# Reading a protein interface, one replacement at a time

The target is a subtilisin-like protease fibronectin type-III domain-containing protein from Magnoliopsida, possibly one domain of it: MAIPSWENLSSNQGPSSFSFNRTVTNVGDANSSYEVEVVEPKRVSVMVKPITLEFTEMNQKKSYQVVFSKEGVGSLEFSEGHIKWYSGSKYEVRSPIAVIFKS
The binder is a 64-residue minibinder, and this is the first template: MSEYEKRFKDFAKKELKKDGDYEEIDMKITKDSDYQYTAKVIALSPKTKKIIEFLFYLAIIKDN

The predicted pose of the binder on its target:
């Protein structure tokens, strides 16, 4: 499912955590349920709220939040992960995540 | 274009190739804050001929 809207942005200023807010639109089956899978980048905790999005009609909008938190210390470079929303085995929407660590 | 924005664009292009050899039509990168970027990419699937919208995230984390 591809969703064109993502206008509401919020962030925690500073190094400990940040968040992205997303508003998505159901362009698939009217009744559908999506679950989230997260592959966390190294040294970063990723929390998605809520972990399920349920739609009861086409063009219905729902929102979720992705929160990034720094975990521990280590050699600083770059790490990668993603979040994935899936509905059964038929529909899948993947959003890659990049993290740059800066000193 | 900032160094972070350029690196994020390169990351997104690499992911499109890895994910299914998608052909980029348009890419819009938004700086959400000093620590957060989002990329919205419109791409063509060479296999299915469908146009798909992707969303990518970049976080910048300071170590101290």
């Amino acid at each position: 499912m591809a969703i064109p809207s993502w206008e509401n942005l919020s962030s925690n200023q500073g190094p400990s955590s940040f968040s992205f807010n997303r508003t998505v639109t159901n362009v698939g089956d009217a009744n559908s349920s999506y679950e989230v899978e997260v592959v966390e980048p190294k040294r970063v905790s990723v929390m998605v709220k809520p972990i399920t999005l349920e739609f009861t009609e086409m063009n219905q909008k729902k929102s979720y939040q992705v929160v990034f938190s720094k975990e521990g210390v280590g050699s600083l470079e770059f790490s990668e992960g993603h979040i994935k929303w899936y509905s059964g085995s038929k529909y899948e929407v993947r959003s890659p995540i990049a993290v740059i660590f800066k000193s | 274009m900032s160094e972070y924005e350029k690196r994020f664009k390169d990351f997104a292009k690499k992911e499109l190739k890895k994910d299914g050899d998608y052909e980029e039509i348009d890419m819009k990168i938004t700086k959400d804050s000093d620590y957060q970027y989002t990329a919205k990419v419109i791409a063509l699937s060479p296999k299915t001929k469908k146009i798909i919208e992707f969303l990518f995230y970049l976080a910048i984390i300071k170590d101290n």

Everything below, structures and outcomes alike, is computed; nothing has been measured.

The site centres on the target's strand from Arg94 to Lys102. Binder strand 3 runs alongside it, and the two are joined by backbone hydrogen bonds from binder Tyr57, Ala59, Ile61 and Asp63. Around this seam lie target Phe18, Phe20, Phe68 and Phe101, with the basic residues Arg22, Arg43, Lys70 and Arg94 nearby. Binder helix 1 covers another part of the site, where its Phe11 meets target Phe78, Glu80, Pro96, Ile97 and Ala98. Each candidate below is judged against the current template, which changes only when a candidate replaces it.

## 1. I61L

Problem: Residue 61 lies in binder strand 3. Does it matter where a greasy side chain branches? The candidate carries the replacement I61L.

Solution: Predicted affinity is essentially unchanged, and the template stays. Ile61 touches target Phe18, Lys70, Val99 and Phe101; Leu61 keeps all four and adds Val44. Both pair through their backbones with Ile100 and Lys102. The likely reason is that the two side chains are similar in size and greasiness.

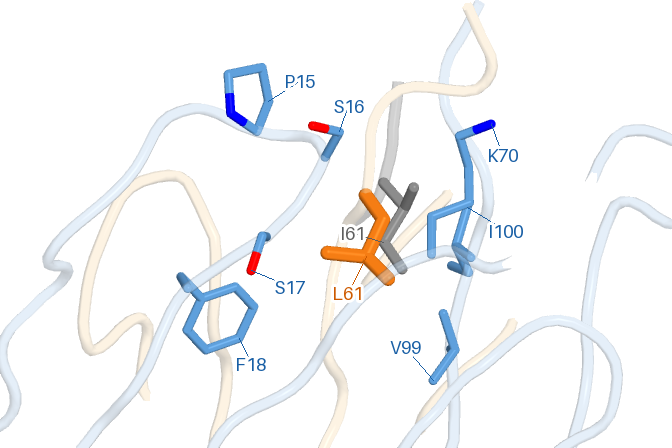
Close-up of I61L, with the old side chain in gray, the new one in orange and target residues, including Phe18, Lys70 and Val99, in blue. Here and below, any dashes link polar atoms that lie close in one sampled model; some don't hold up in repeat predictions, and the text doesn't count them.

## 2. F11Q and F56D

Problem: Two greasy aromatics become polar at once, F11Q in helix 1 and F56D in strand 3. Can the surface opposite accept that?

Solution: The modelled interface deteriorates sharply, so the template stands. Phe11 reaches target Phe78, Glu80, Pro96, Ile97 and Ala98. Gln11 keeps Phe78 and gains a hydrogen bond to Glu80, but loses the other three. Position 56 touches Pro96 before and after. A polar side chain probably suits this greasy patch poorly, though the pair cannot show how much each replacement costs.

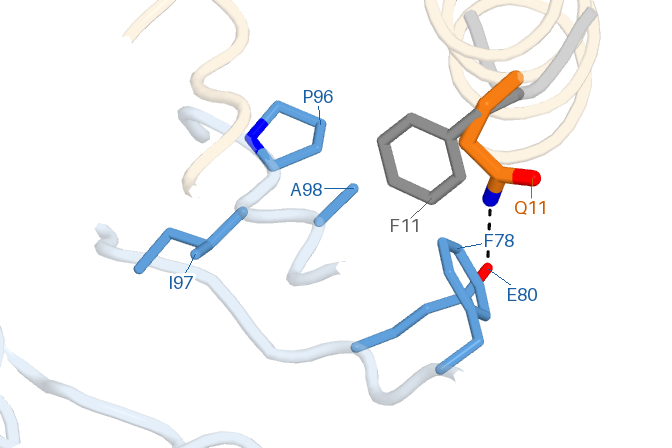
Close-up of F11Q, with target Phe78, Glu80, Pro96, Ile97 and Ala98.

## 3. N64Q

Problem: Residue 64 ends the chain, in a loop. What does one more carbon in its side chain do? The replacement is N64Q.

Solution: Very little: predicted affinity holds level and the template is kept. Asn64 makes only marginal contact with target Lys70, and Gln64 is just as marginal with Lys70 and Ser103. A longer side chain of the same polarity appears to find nothing firm to hold here.

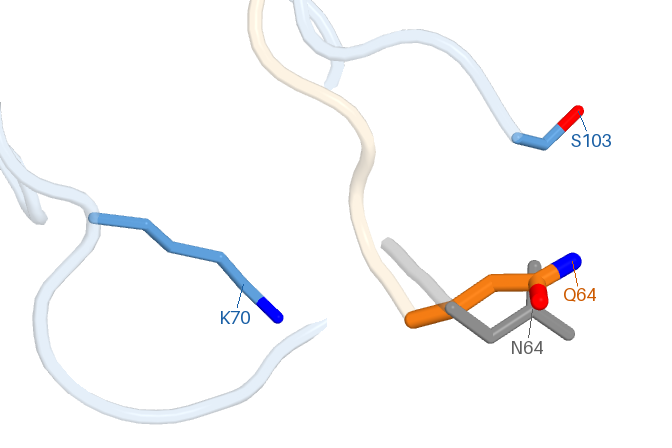
Close-up of N64Q, with target Lys70 and Ser103.

## 4. L55D

Problem: Residue 55 is near the start of strand 3. What happens when a greasy side chain there becomes a charged one, through L55D?

Solution: The modelled interface is about as good as before, and the template does not change. Leu55 lies against target Arg22, and its backbone hydrogen-bonds to Ser95. Asp55 keeps both contacts. Perhaps the attraction between its negative charge and Arg22 makes up for the lost greasy surface.

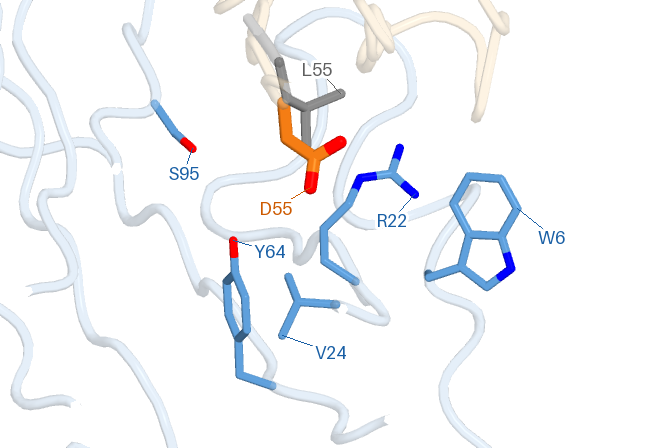
Close-up of L55D, with target residues including Arg22, Tyr64 and Ser95.

## 5. Y57S

Problem: Y57S swaps a large aromatic in the middle of strand 3 for one of the smallest polar side chains. How much does the ring contribute?

Solution: Less than its size suggests, since predicted affinity barely moves; the template remains. Tyr57 covers target Phe20, Arg22, Ser95 and Ile97. Ser57 keeps only Ile97 from that greasy contact, but hydrogen-bonds to Arg22. The backbone pairing with Pro96 and Ala98 survives. The new polar contact may offset some of the lost surface.

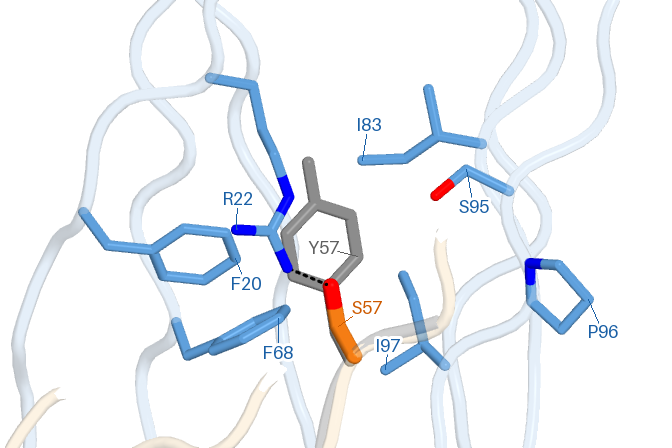
Close-up of Y57S, with target residues including Phe20, Arg22, Ser95 and Ile97.

## 6. I61M

Problem: Back at position 61 in strand 3, would a longer, more flexible greasy side chain gather more of the target? The replacement is I61M.

Solution: It gathers more, yet the modelled interface scarcely changes and the template stays. Met61 retains Ile61's contacts with target Phe18, Lys70, Val99 and Phe101, and adds Val44, Phe68 and Ser69. The contacts alone do not explain why this brings no predicted gain.

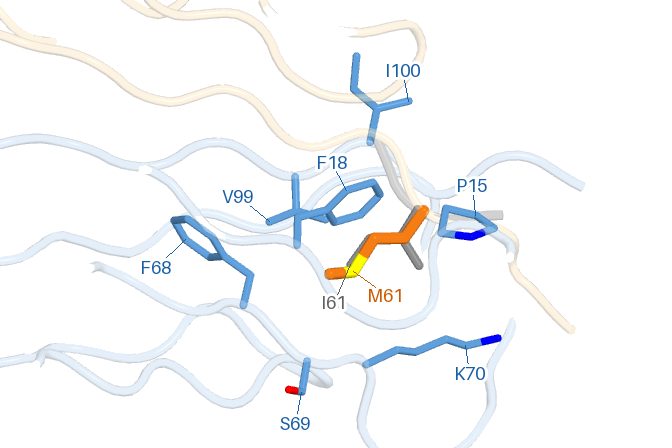
Close-up of I61M, with target residues including Phe18, Phe68, Ser69 and Lys70.

## 7. F54E

Problem: Residue 54 opens strand 3, with target Arg94 nearby. Does F54E, which brings in a negative charge, make use of that basic neighbour?

Solution: Apparently not. Predicted affinity is nearly identical, and the template is retained. Phe54 only grazes Arg94, and Glu54 does the same without forming a salt bridge. A position so loosely engaged probably has little influence, whatever its charge.

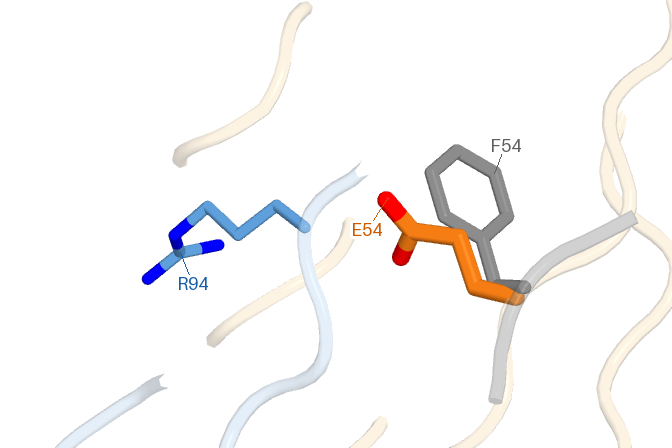
Close-up of F54E, with target Arg94.

## 8. F11A

Problem: Helix 1 offers a cleaner test of position 11. What is left if F11A trims the aromatic to a single methyl group, with nothing else altered?

Solution: The modelled interface deteriorates severely, and the template is unchanged. Phe11 touches target Phe78, Glu80, Pro96, Ile97 and Ala98, whereas the model cannot place Ala11 against the target reliably enough to list its contacts. Alanine is probably too small to fill the ring's place, and here the loss belongs to position 11 alone.

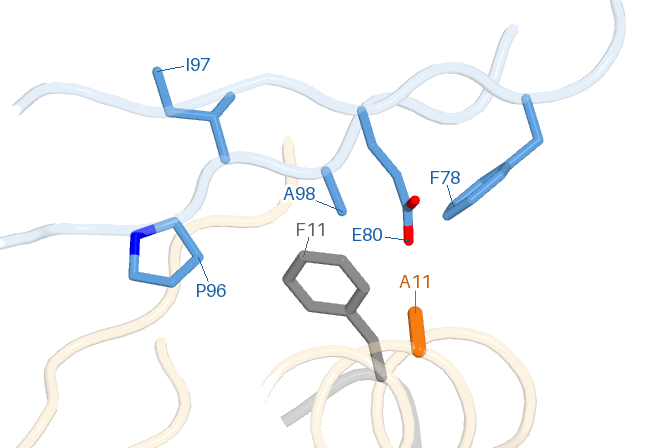
Close-up of F11A, with target Phe78, Glu80, Pro96, Ile97 and Ala98.

## 9. I61T

Problem: Threonine branches at the same point as isoleucine but is smaller and carries a hydroxyl. Is the shared shape enough at position 61 in strand 3? The replacement is I61T.

Solution: It is not: predicted affinity decreases, and the template holds its place. Thr61 still meets target Phe18 and Phe101 and keeps its backbone pairing, and its side chain hydrogen-bonds to the backbone of Pro15. It loses Lys70 and Val99. The smaller greasy surface probably costs more than the new bond returns.

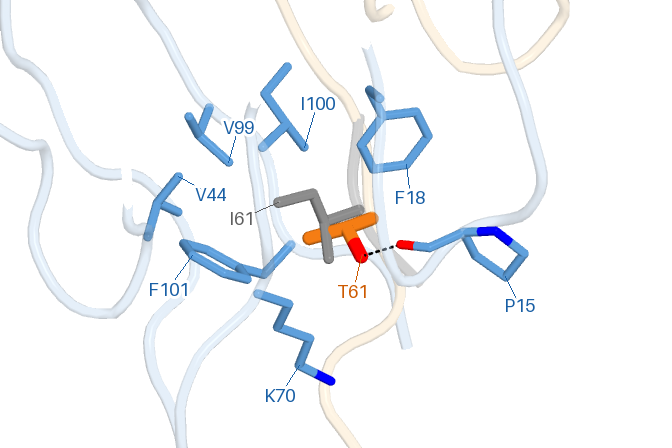
Close-up of I61T, with target residues including Pro15, Phe18, Lys70 and Val99.

## 10. Y35L and I61L

Problem: I61L returns, now joined by Y35L in the loop before strand 2. Does the company of a second replacement change the verdict?

Solution: It does. The modelled interface deteriorates, and the template stays. Tyr35 rests on target Gly14 and Phe18, while Leu35 makes only marginal contact with Asn12, Gly14 and Phe18. Leu61 keeps the four side-chain contacts of Ile61. Because I61L alone is neutral, suspicion falls on losing the aromatic at 35, either by itself or in combination with Leu61.

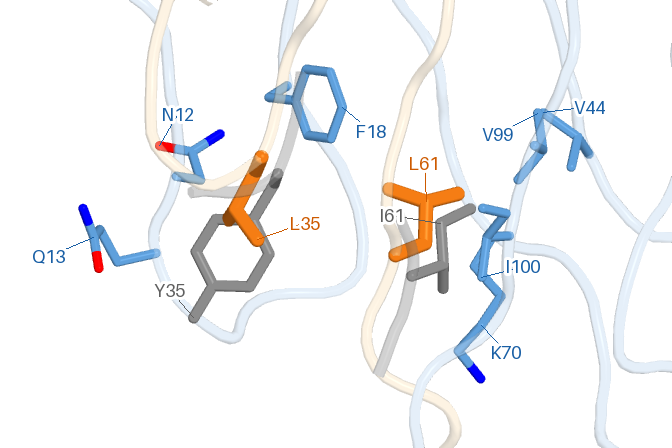
Close-up of I61L and Y35L, with target residues including Asn12, Phe18, Lys70 and Val99.

## 11. F11L

Problem: Leucine is greasy and fairly large, but not aromatic. Is that enough for position 11 in helix 1? The replacement is F11L.

Solution: No, predicted affinity decreases and the template survives, though the drop is smaller than with F11A. Leu11 keeps target Phe78 but loses Glu80, Pro96, Ile97 and Ala98. Greasiness alone seems insufficient; the breadth of the aromatic ring likely matters too.

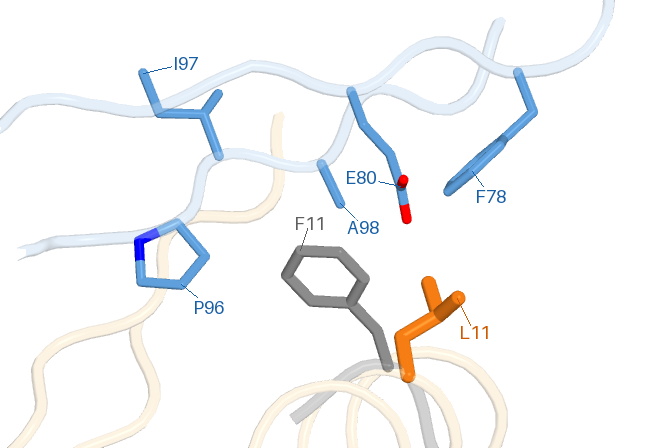
Close-up of F11L, with target Phe78, Glu80, Pro96, Ile97 and Ala98.

## 12. L55V and D63E

Problem: Two conservative replacements arrive together: L55V near the start of strand 3 and D63E in the loop just after it. Do small changes add up?

Solution: Not noticeably; the modelled interface stays level, as does the template. Val55 still touches target Arg22 but loses the backbone hydrogen bond to Ser95. Glu63 keeps the salt bridges to Arg43 and Lys70 and the backbone pairing with Lys102, and adds contact with Phe101, Lys102 and Ser103. Preserving the negative charge at 63 probably helps, but a small gain and a small loss could be cancelling out.

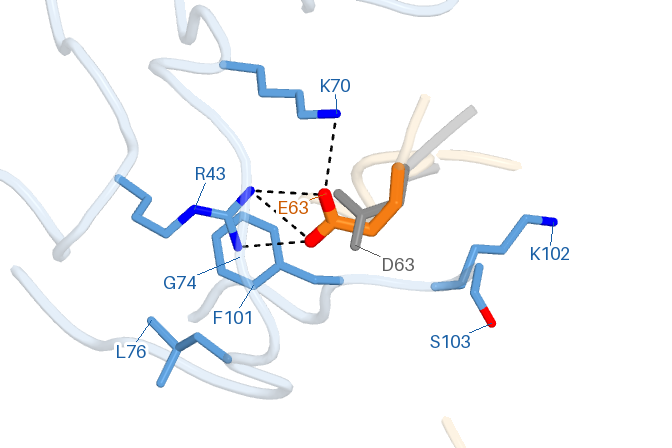
Close-up of D63E, with target residues including Arg43, Lys70, Phe101 and Lys102.

## 13. K62D

Problem: Residue 62 is at the end of strand 3, in a basic neighbourhood of the target. What follows when K62D reverses its charge?

Solution: The modelled interface improves, and this candidate becomes the template. Lys62 offers only a backbone hydrogen bond to target Lys70. Asp62 keeps that bond and also lies against Lys102. Elsewhere, Tyr57 gains Ile83 and Ala59 gains Phe68. A negative charge likely suits this lysine-rich corner better than another positive one.

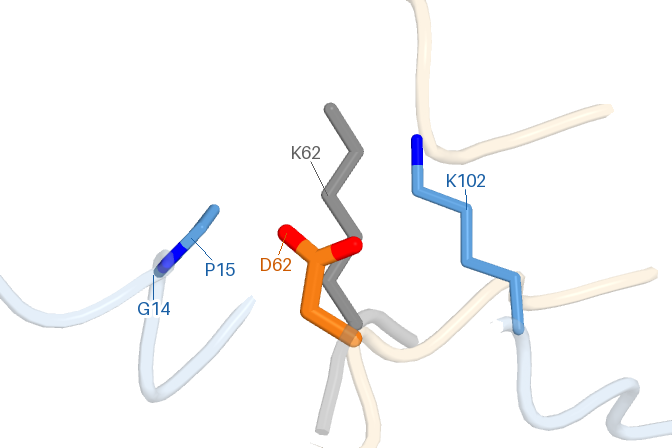
Close-up of K62D, with target Gly14, Pro15 and Lys102.

## 14. A59V

Problem: With Asp62 in place, attention turns to the middle of strand 3. Is there room for a bulkier greasy side chain at 59, as in A59V?

Solution: There seems to be: predicted affinity increases, and the candidate is carried forward as the template. Ala59 touches target Phe68; Val59 keeps it and adds Phe18. The backbone pairing with Ala98 and Ile100 is intact. The extra greasy surface probably suits these two aromatics.

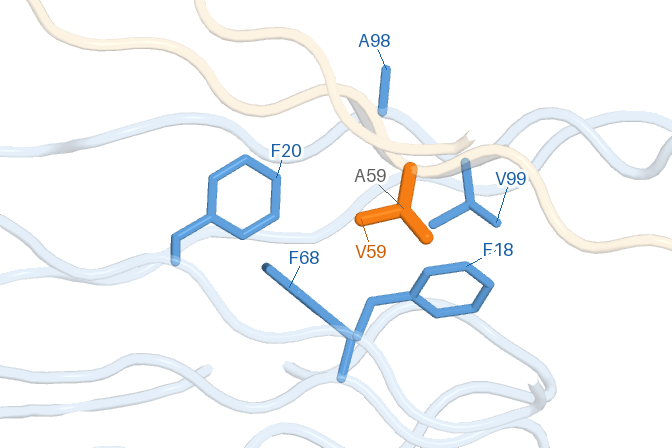
Close-up of A59V, with target residues including Phe18, Phe68 and Ala98.

## 15. K14R and D32H

Problem: K14R, in helix 1, keeps a positive charge, while D32H, in strand 1, exchanges a negative side chain for an aromatic one. What do they do together?

Solution: The modelled interface improves again, and the pair enters the template. Neither Lys14 nor Arg14 has a steady target contact in these models. Asp32 only brushes target Phe20 and Arg22, whereas His32 settles against Phe20. Contact between two aromatic rings is a plausible source of the gain, but the replacements are never separated, so the credit stays shared.

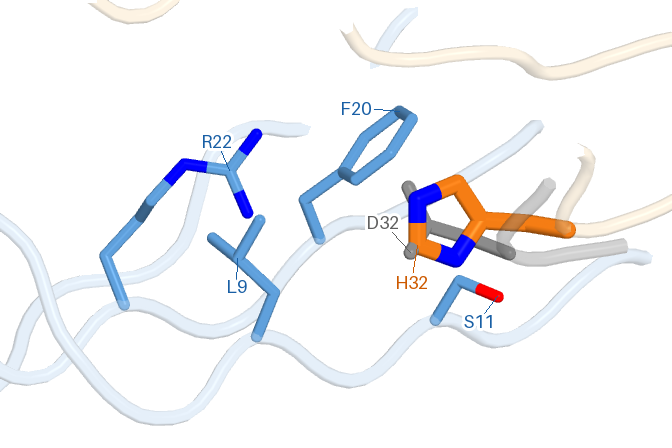
Close-up of D32H, with target Leu9, Ser11, Phe20 and Arg22.

## 16. S33N and I60V

Problem: S33N enlarges a polar residue in strand 1, and I60V trims a greasy one in strand 3. Does either adjustment register?

Solution: Together they leave predicted affinity about where it was, and the template is not replaced. Asn33 barely reaches target Ser11, where Ser33 has no steady contact. Ile60 touches Ile100, while Val60 touches Lys102 instead. One modest greasy contact is traded for another, which may be why little changes.

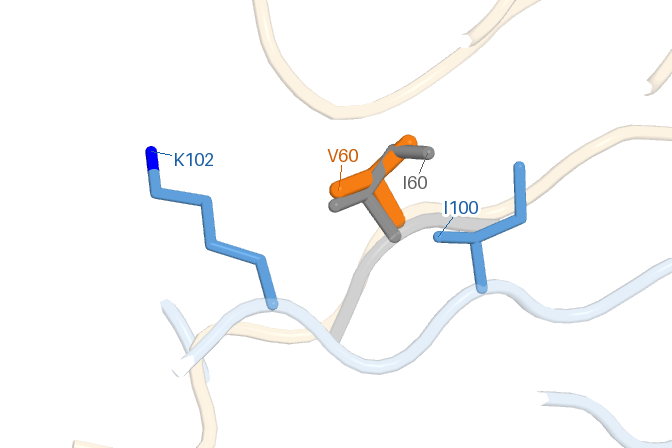
Close-up of I60V, with target Ile100 and Lys102.

## What this target wants from a binder

The last template is the best design overall. It carries K62D, A59V, K14R and D32H, and its modelled interface is far better than the starting one: MSEYEKRFKDFAKRELKKDGDYEEIDMKITKHSDYQYTAKVIALSPKTKKIIEFLFYLVIIDDN

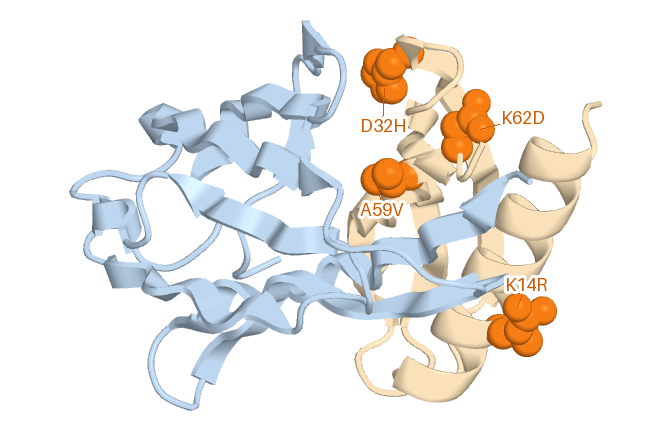
The whole final complex, with the target in pale blue, the binder in pale orange and the side chains that differ from the start as orange spheres.

The predictions favor a broad aromatic at binder position 11, facing target Phe78, Pro96, Ile97 and Ala98. Alanine and leucine both lose ground there on their own, and glutamine does so alongside F56D. Position 61 wants a sizeable greasy side chain: isoleucine, leucine and methionine are nearly equivalent, while threonine falls behind. Position 59 prefers valine to alanine, beside target Phe18 and Phe68.

Charge matters where strand 3 ends. Aspartate beats lysine at 62, near target Lys70 and Lys102. At 63, aspartate and glutamate both reach Arg43 and Lys70, though glutamate is tried only together with L55V. An aromatic at 32 looks promising against Phe20, but its benefit is never separated from K14R. Tyrosine at 35 looks worth keeping, with similar doubt, because its loss is seen only alongside I61L.

Other positions are more forgiving. Residues 54, 55, 57 and 64 each accept a single replacement with little predicted change. The backbone pairing along target residues 96 to 102 runs through nearly every model, but no candidate tests it directly.

What to avoid, then, is shrinking the aromatic at 11, making 61 small and polar, or placing a positive charge at 62. Nor should contacts simply be tallied: methionine at 61 touches more of the target than isoleucine, with no predicted benefit.